The target was a bacterial response regulator receiver protein, a type of domain that relays signals through phosphorylation. Its site combined an exposed helix with neighbouring strands and loops, mixing hydrophobic and charged side chains.

Target sequence: MKSIRKIIVVEDEALTAMNLKLQLARFGYNVSNIVPTGEEAIASIEQENPDLILMDIRLAGMLNGIETARQIQTTHKDLPIIFMTGYTDPELQKQAEQLHPLAYVIKPVNIQELKTIISDACIFRSAK

Starting binder, a 90-residue helical miniprotein: LRRELEREVERIQRELKAYSKELERVYRAGKLDEDTYLDLRKHARALERRVRAAKGMVERGEYEKARDVLQKVAQQLGKDQAFVAAAAAQ

In silico complex, binder last:
């Protein structure tokens, strides 16, 4: 059976990302890297070949999370992405949804909701 | 505005150096586990890179961009500082 084992968190607030990493570890998911920018996320994907990206729409650096996801999909079409957002512009939400993410969740992230989303994705990937 | 931004760059750079020293001290005192220490150290290095980028923006006259970056860096550094200070107090 295939599972989501390696997650990269793209979040520019380190304590938020570290808390997510701790909570995900309790459910058996490994956050192998936390990066604050889209540029670093793209580089980390090349190095680590993650199974899932948790992506904040607002990031440090030149790229926002939507632009970052668009670039990732150019070379990694099947890599699932979950967007995380605070209070954000509805126009940004529409742009994010056009990329067909695995999910779009509101911060502060509900860890039970996140666990359900990831678990359901693993079941679909392994159900053949 | 340029002089204010140059002073802000220098101030944040000094604070990041002091923070990195404090982070190391608190870790060596046994108040932070290794994984937390490494994550915080990586973030401090990322903040340093962003400040250097903002310094470049100031030198090129991109003052609004530089201000936005510096404000965000200062906010995030403040949160990290508070976290480490709380750990040190235990």
């Amino acid at each position: 059976m295939k599972s989501i084992r390696k997650i990269i968190v793209v979040e520019d607030e380190a304590l938020t990302a570290m808390n997510l990493k701790l909570q995900l570890a309790r459910f058996g998911y490994n956050v192998s890297n936390i990066v604050p920018t889209g540029e670093e996320a793209i580089a980390s994907i090349e190095q680590e070949n993650p199974d899932l990206i948790l992506m904040d729409i607002r990031l440090a650096g030149m790229l926002n999370g939507i632009e970052t996801a668009r670039q990732i999909q150019t070379t990694h079409k099947d890599l699932p992405i979950i967007f995380m957002t605070g209070y954000t512009d509805p126009e940004l939400q529409k742009q994010a949804e056009q990329l067909h993410p695995l999910a779009y969740v509101i911060k502060p992230v509900n860890i039970q909701e996140l666990k359900t989303i990831i678990s359901d994705a693993c079941i679909f990937r392994s159900a053949k | 505005l340029r002089r204010e931004l140059e002073r802000e760059v220098e101030r944040i750079q000094r604070e990041l150096k002091a923070y990195s020293k404090e982070l190391e001290r608190v870790y060596r005192a046994g108040k932070l586990d290794e994984d937390t220490y490494l994550d915080l150290r990586k973030h401090a290095r990322a903040l340093e890179r962003r400040v250097r980028a903002a310094k470049g923006m100031v030198e090129r006259g991109e003052y609004e961009k530089a201000r936005d970056v510096l404000q965000k860096v200062a906010q995030q550094l403040g949160k990290d500082q508070a976290f480490v200070a709380a750990a040190a107090a235990q």

The binder faced the site with its second and third helices. All structures were modelled, and every outcome was a prediction drawn from the modelled interface rather than a measurement. Each candidate carried mutations in the incumbent, the best binder so far, and was compared with it.

The first candidate, Q76K, replaced a helix 3 glutamine that lay against target Asp12 and hydrogen-bonded to its side chain and backbone. On this prediction, Q76K would make binding weaker. No reliable binding mode emerged. Despite the acidic loop opposite, lysine may have reproduced the amide's bonds poorly or crowded positive charge near binder Lys72 and Lys79.

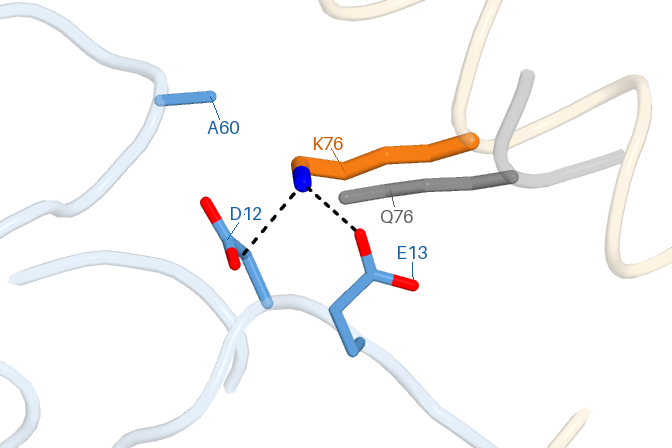
Q76K near target Asp12, Glu13 and Ala60, with the old side chain gray, the new one orange and target residues blue. The close-ups each come from a single predicted structure, whose polar contacts are dashed; the description keeps to bonds found in a majority of the models.

R50M changed a helix 2 arginine resting on target Ala60. For this variant, the modelled interface bound about as well, and Arg50 was retained. Methionine kept the contact, suggesting that a long, flexible chain mattered more here than charge.

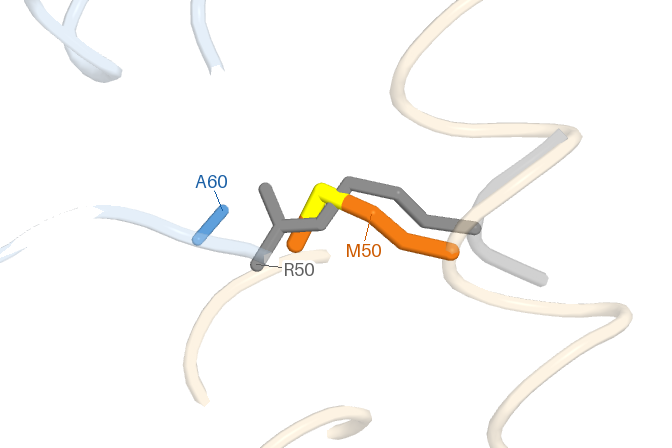
R50M beside target Ala60.

A46Y enlarged a helix 2 alanine that touched target Pro36. Following A46Y, the complex was predicted to be much more stable, and this candidate became the incumbent. Tyrosine reached target Asp12 as well as Pro36, probably covering surface that a methyl group left open. Binder Lys42 also gained a hydrogen bond to the target's Ile34 backbone, and binder Phe83 reached target Met18.

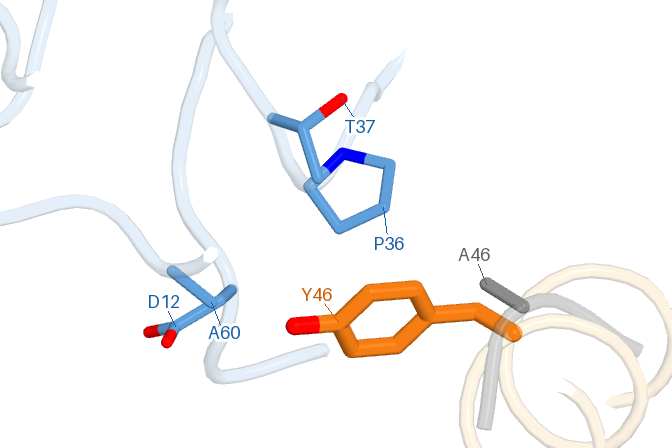
A46Y with target Asp12, Pro36, Thr37 and Ala60.

D39K reversed the charge of a helix 2 aspartate that contacted target Met18 and formed a salt bridge with target Lys21. D39K was likely a major setback. The model could not place the binder with confidence, plausibly because attraction to Lys21 had become repulsion.

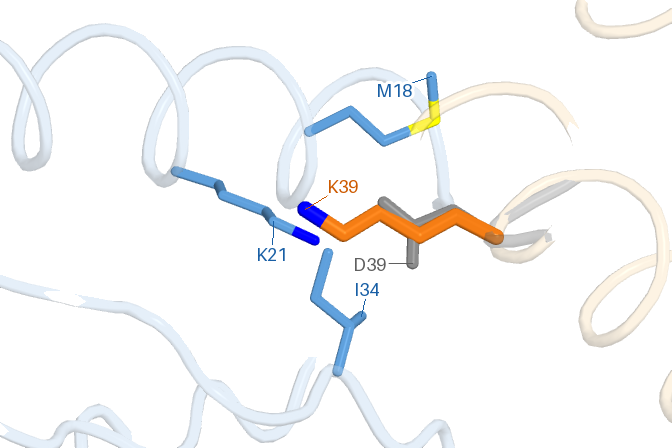
D39K, laid onto the earlier design's pose, with target Met18, Lys21 and Ile34.

R50F altered the arginine that now only grazed target Ala60. On this prediction, R50F would make binding much weaker. No dependable complex was obtained. Given the earlier tolerance of methionine, the rigid ring was a likelier cause than the lost charge.

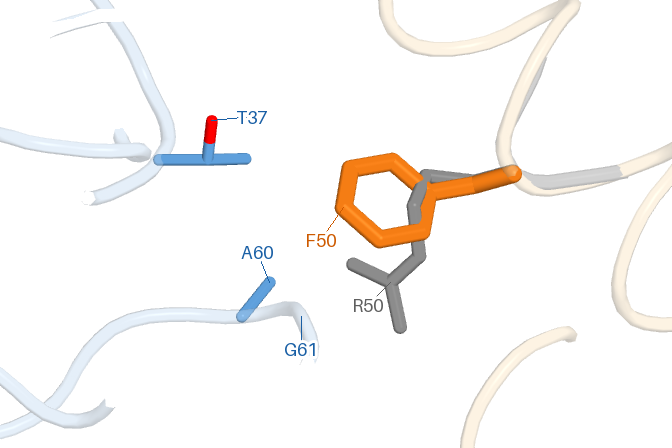
R50F, laid onto the earlier design's pose, with target Thr37, Ala60 and Gly61.

D35N and R50E together changed helix 2 residues that, respectively, formed a salt bridge with target Lys21 and brushed target Ala60. For this variant, the modelled interface bound worse. Binder Asn35 hardly reached Lys21, while binder Glu50 remained marginal at Ala60. The lost salt bridge offered one explanation, but the mutations were not tested separately.

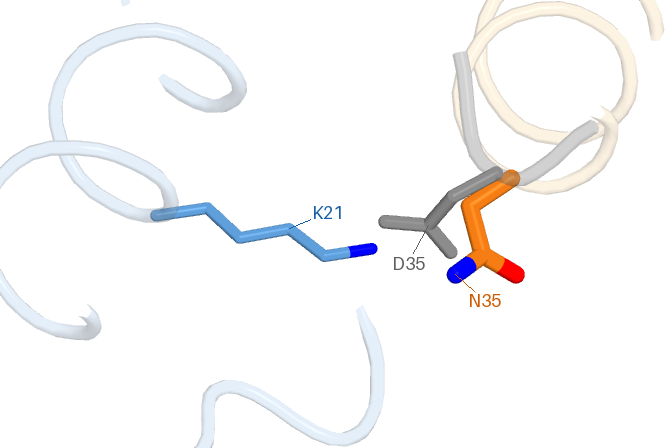
D35N beside target Lys21.

T36Q and D80Q replaced a helix 2 threonine lying on target Met18 and a helix 3 aspartate that skimmed target Ala14 and Leu15. Following these mutations, the complex was predicted to be more stable, and both were carried forward. Binder Gln36 kept the Met18 contact, and binder Gln80 settled against Ala14. Binder Tyr46 gained a hydrogen bond to target Asp12, while binder His43 switched its bond from the target's backbone at Asp12 to that at Glu11. A longer, neutral residue may have suited the hydrophobic patch better than aspartate, although neither mutation could be credited alone.

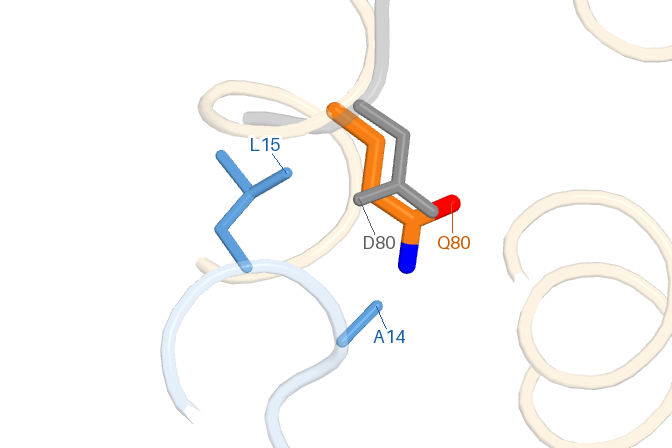
D80Q with target Ala14 and Leu15.

H43E replaced a helix 2 histidine that hydrogen-bonded to the target's Glu11 backbone and lay against its Asp12 and Ala14. H43E was likely a large step backward. The binding mode became uncertain, probably because a carboxylate faced the target's acidic Glu11–Glu13 stretch and could not donate the hydrogen bond.

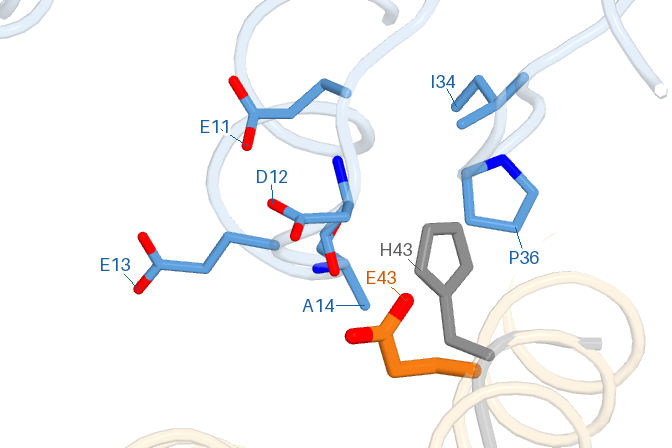
H43E, laid onto the earlier design's pose, with target Glu11, Asp12, Glu13, Ala14, Ile34 and Pro36.

K42R and F83P changed a helix 2 lysine hydrogen-bonded to target Asn33 and the Ile34 backbone, and a helix 3 phenylalanine covering target Leu15 and Met18. On this prediction, the pair would make binding much weaker. No convincing arrangement was found. Proline may have distorted the helix while removing hydrophobic cover, but arginine could also have contributed.

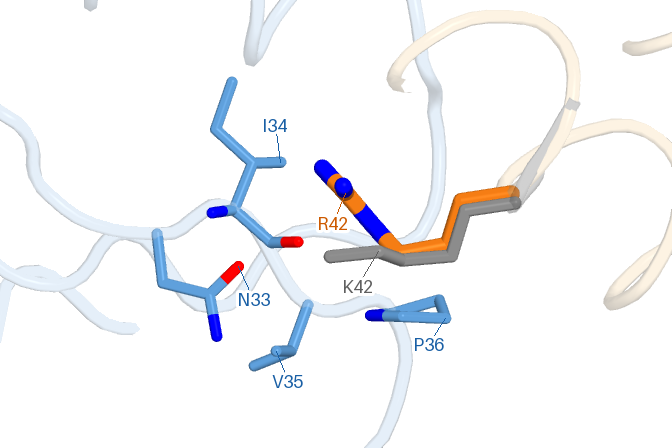
K42R, laid onto the earlier design's pose, with target Asn33, Ile34, Val35 and Pro36.

L40F enlarged a helix 2 leucine that sat against target Met18. For this variant, the modelled interface bound far worse. The ring reached target Ala14 and Leu15 as well as Met18, but binder Gln36 and Asp39 lost Met18, and binder His43 moved its backbone bond from target Glu11 back to Asp12. The added bulk apparently displaced neighbours that already fitted.

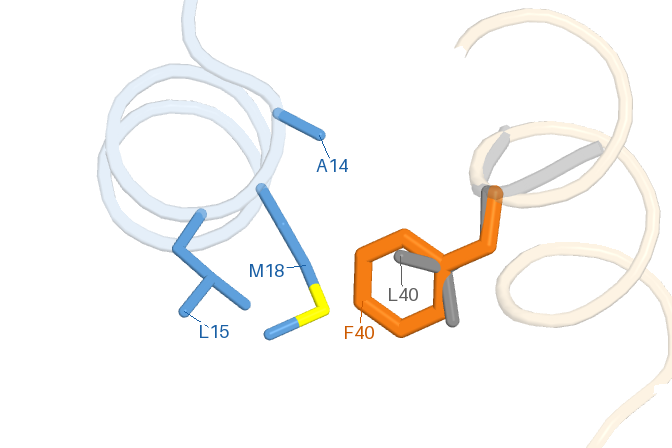
L40F with target Ala14, Leu15 and Met18.

D39P replaced the aspartate that touched target Met18 and paired with target Lys21. Following D39P, the complex was predicted to be less stable. Proline contacted target Met18 and Ile34 but made no salt bridge. Binder Lys42 and Gln76 lost their bonds to the target backbone, and binder Gln80 left target Ala14. As with D39K, the missing negative charge probably mattered, perhaps compounded by helix strain.

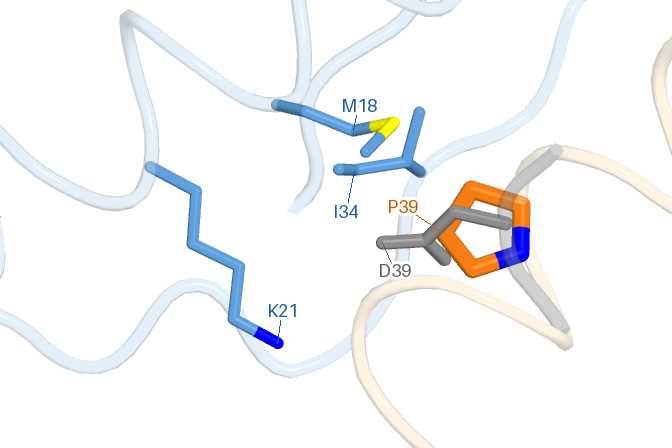
D39P with target Met18, Lys21 and Ile34.

Q76N shortened the glutamine that hydrogen-bonded to the target's Asp12 backbone. Q76N was likely a wash, and Gln76 stayed. Asparagine only just reached target Asp12 and Glu13, while binder His43 gained contact with target Ile34. The hydrogen bond therefore seemed dispensable, suggesting that the earlier Q76K result owed more to what lysine introduced.

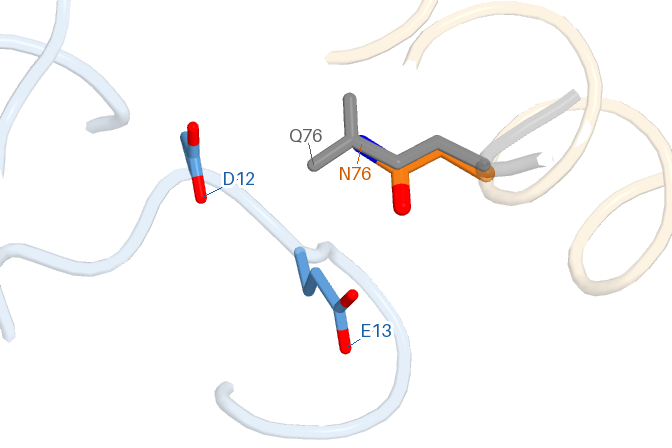
Q76N with target Asp12 and Glu13.

R50N shortened the arginine that, in this incumbent, rested on target Ala60. On this prediction, R50N would make binding weaker. Asparagine made no lasting target contact, and binder Gln80 lost target Ala14. The position appeared to need the reach of arginine or methionine.

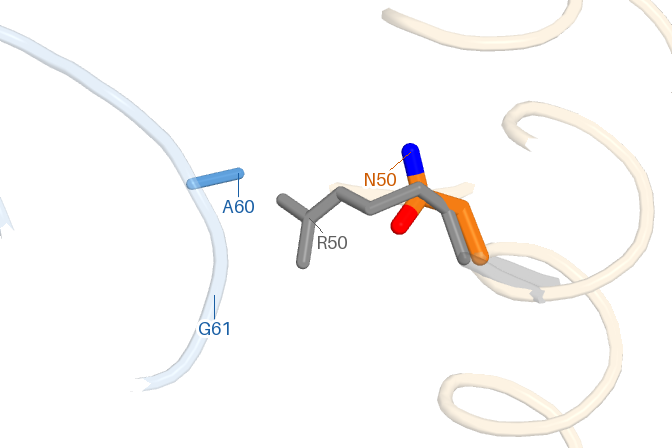
R50N with target Ala60 and Gly61.

H43Y replaced the histidine that bonded to the target's Glu11 backbone and touched its Asp12 and Ala14. For this variant, the modelled interface bound far better, making it the incumbent. Tyrosine retained those interactions, added a hydrogen bond to the target's Val35 backbone, and extended across target Glu13, Ile34, Val35 and Pro36. Binder Asp39 also gained target Ile34. The longer aromatic side chain probably filled the space between the target's loop and strand, with its hydroxyl anchored to both.

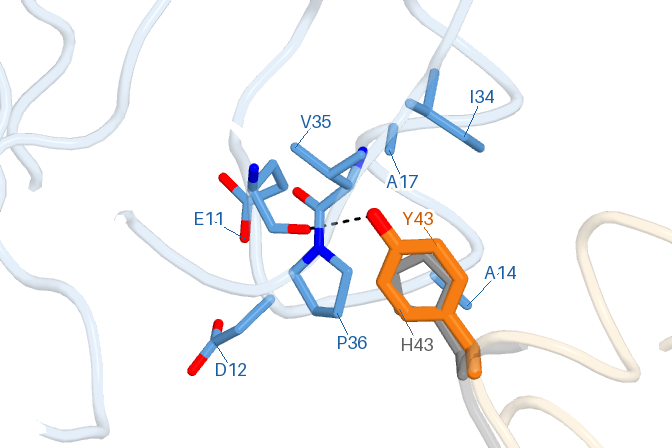
H43Y with target Glu11, Asp12, Ala14, Ala17, Ile34, Val35 and Pro36.

Y43L and Q76L replaced that tyrosine, which bridged the target's Glu11 and Val35 backbones, and the glutamine that bonded to the target's Asp12 backbone and touched its Glu13. Following these mutations, the complex was predicted to be much less stable. Binder Leu43 touched only target Ala14 and Pro36, binder Leu76 kept only target Glu13, and binder Lys72 lost its salt bridge to target Asp12. Neither leucine side chain could hydrogen-bond. The tolerance of Q76N pointed to Tyr43 as the greater loss, without establishing it.

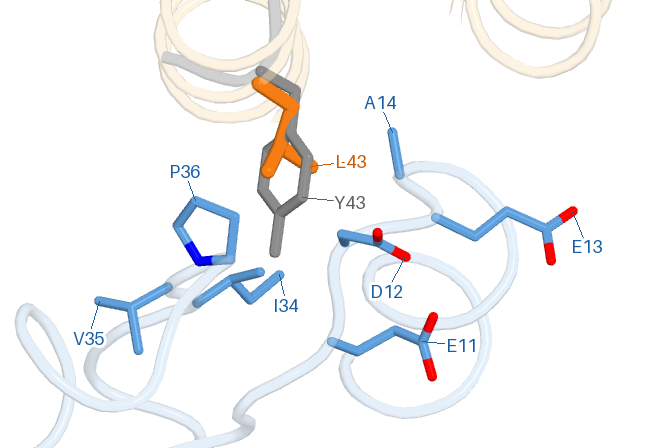
Y43L with target Glu11, Asp12, Glu13, Ala14, Ile34, Val35 and Pro36.

Y46R and K79N changed a tyrosine that hydrogen-bonded to target Asp12 and covered target Pro36 and Thr37, and a helix 3 lysine that grazed target Glu13 and Leu15. The pair was likely a setback. Binder Arg46 kept Pro36 and Thr37 and bonded to the target's Ala60 backbone, but gave up Asp12, while binder Arg50 lost Ala60. Binder Asn79 remained peripheral. Losing the ring was a plausible cause, though its effect was not isolated.

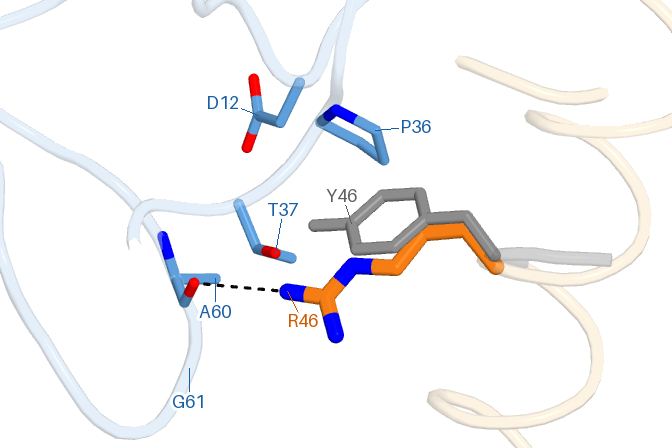
Y46R with target Asp12, Pro36, Thr37, Ala60 and Gly61.

E24V and Y43E replaced a helix 1 glutamate with no sustained target contact and the tyrosine spanning target Glu11 to Ala14 and Ile34 to Pro36. On this prediction, the pair would make binding much weaker. The binder could not be positioned reliably. The resemblance to H43E implicated negative charge beside the acidic loop, although E24V was not tested alone.

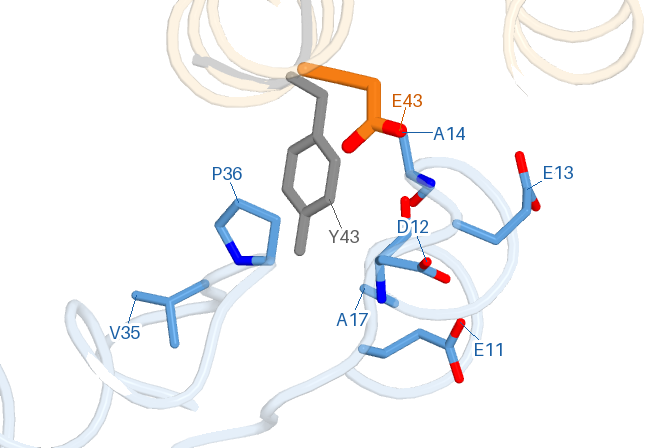
Y43E, laid onto the earlier design's pose, with target Glu11, Asp12, Glu13, Ala14, Ala17, Val35 and Pro36.

The best design carried T36Q, H43Y, A46Y and D80Q. It had a confidently modelled interface and was predicted to bind far better than the starting binder.

Final sequence: LRRELEREVERIQRELKAYSKELERVYRAGKLDEDQYLDLRKYARYLERRVRAAKGMVERGEYEKARDVLQKVAQQLGKQQAFVAAAAAQ

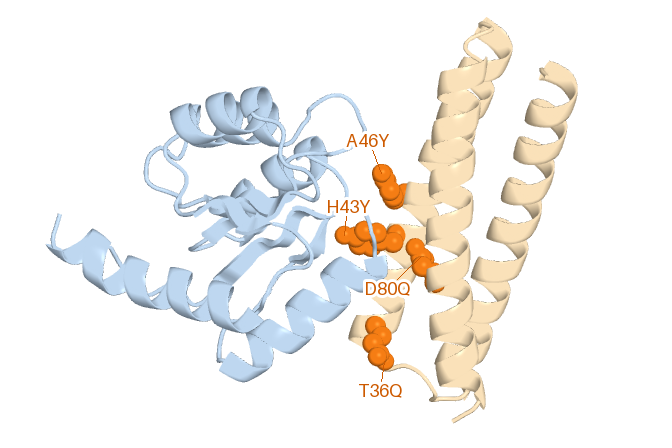
The final complex, with the target pale blue, the binder pale orange and side chains that differ from the start as orange spheres.

Overall, the predictions favored tyrosines at binder positions 43 and 46, combining broad ring contact around target Pro36 with hydrogen bonds to the target's Glu11 and Val35 backbones and to its Asp12. They also favored aspartate at binder position 39, and less certainly at 35, opposite target Lys21. The target's Ala14, Leu15 and Met18 patch suited binder Leu40 and Phe83 flanked by Gln36 and Gln80, the glutamines being supported only as a pair. Binder position 50 preferred a long, flexible chain, and position 76 accepted either neutral amide. Binder Lys42, Arg49 and Lys72 supplied polar contacts to target Asn33, Glu40 and Asp12, respectively, but were never tested individually.

The predictions disfavored, on the binder, an acid at position 43, lysine at 39 or 76, phenylalanine at 40 or 50, asparagine at 50, and proline within the contact helices. Added bulk was favored where it appeared to fill open space and supply hydrogen bonds, and disfavored where it displaced existing contacts.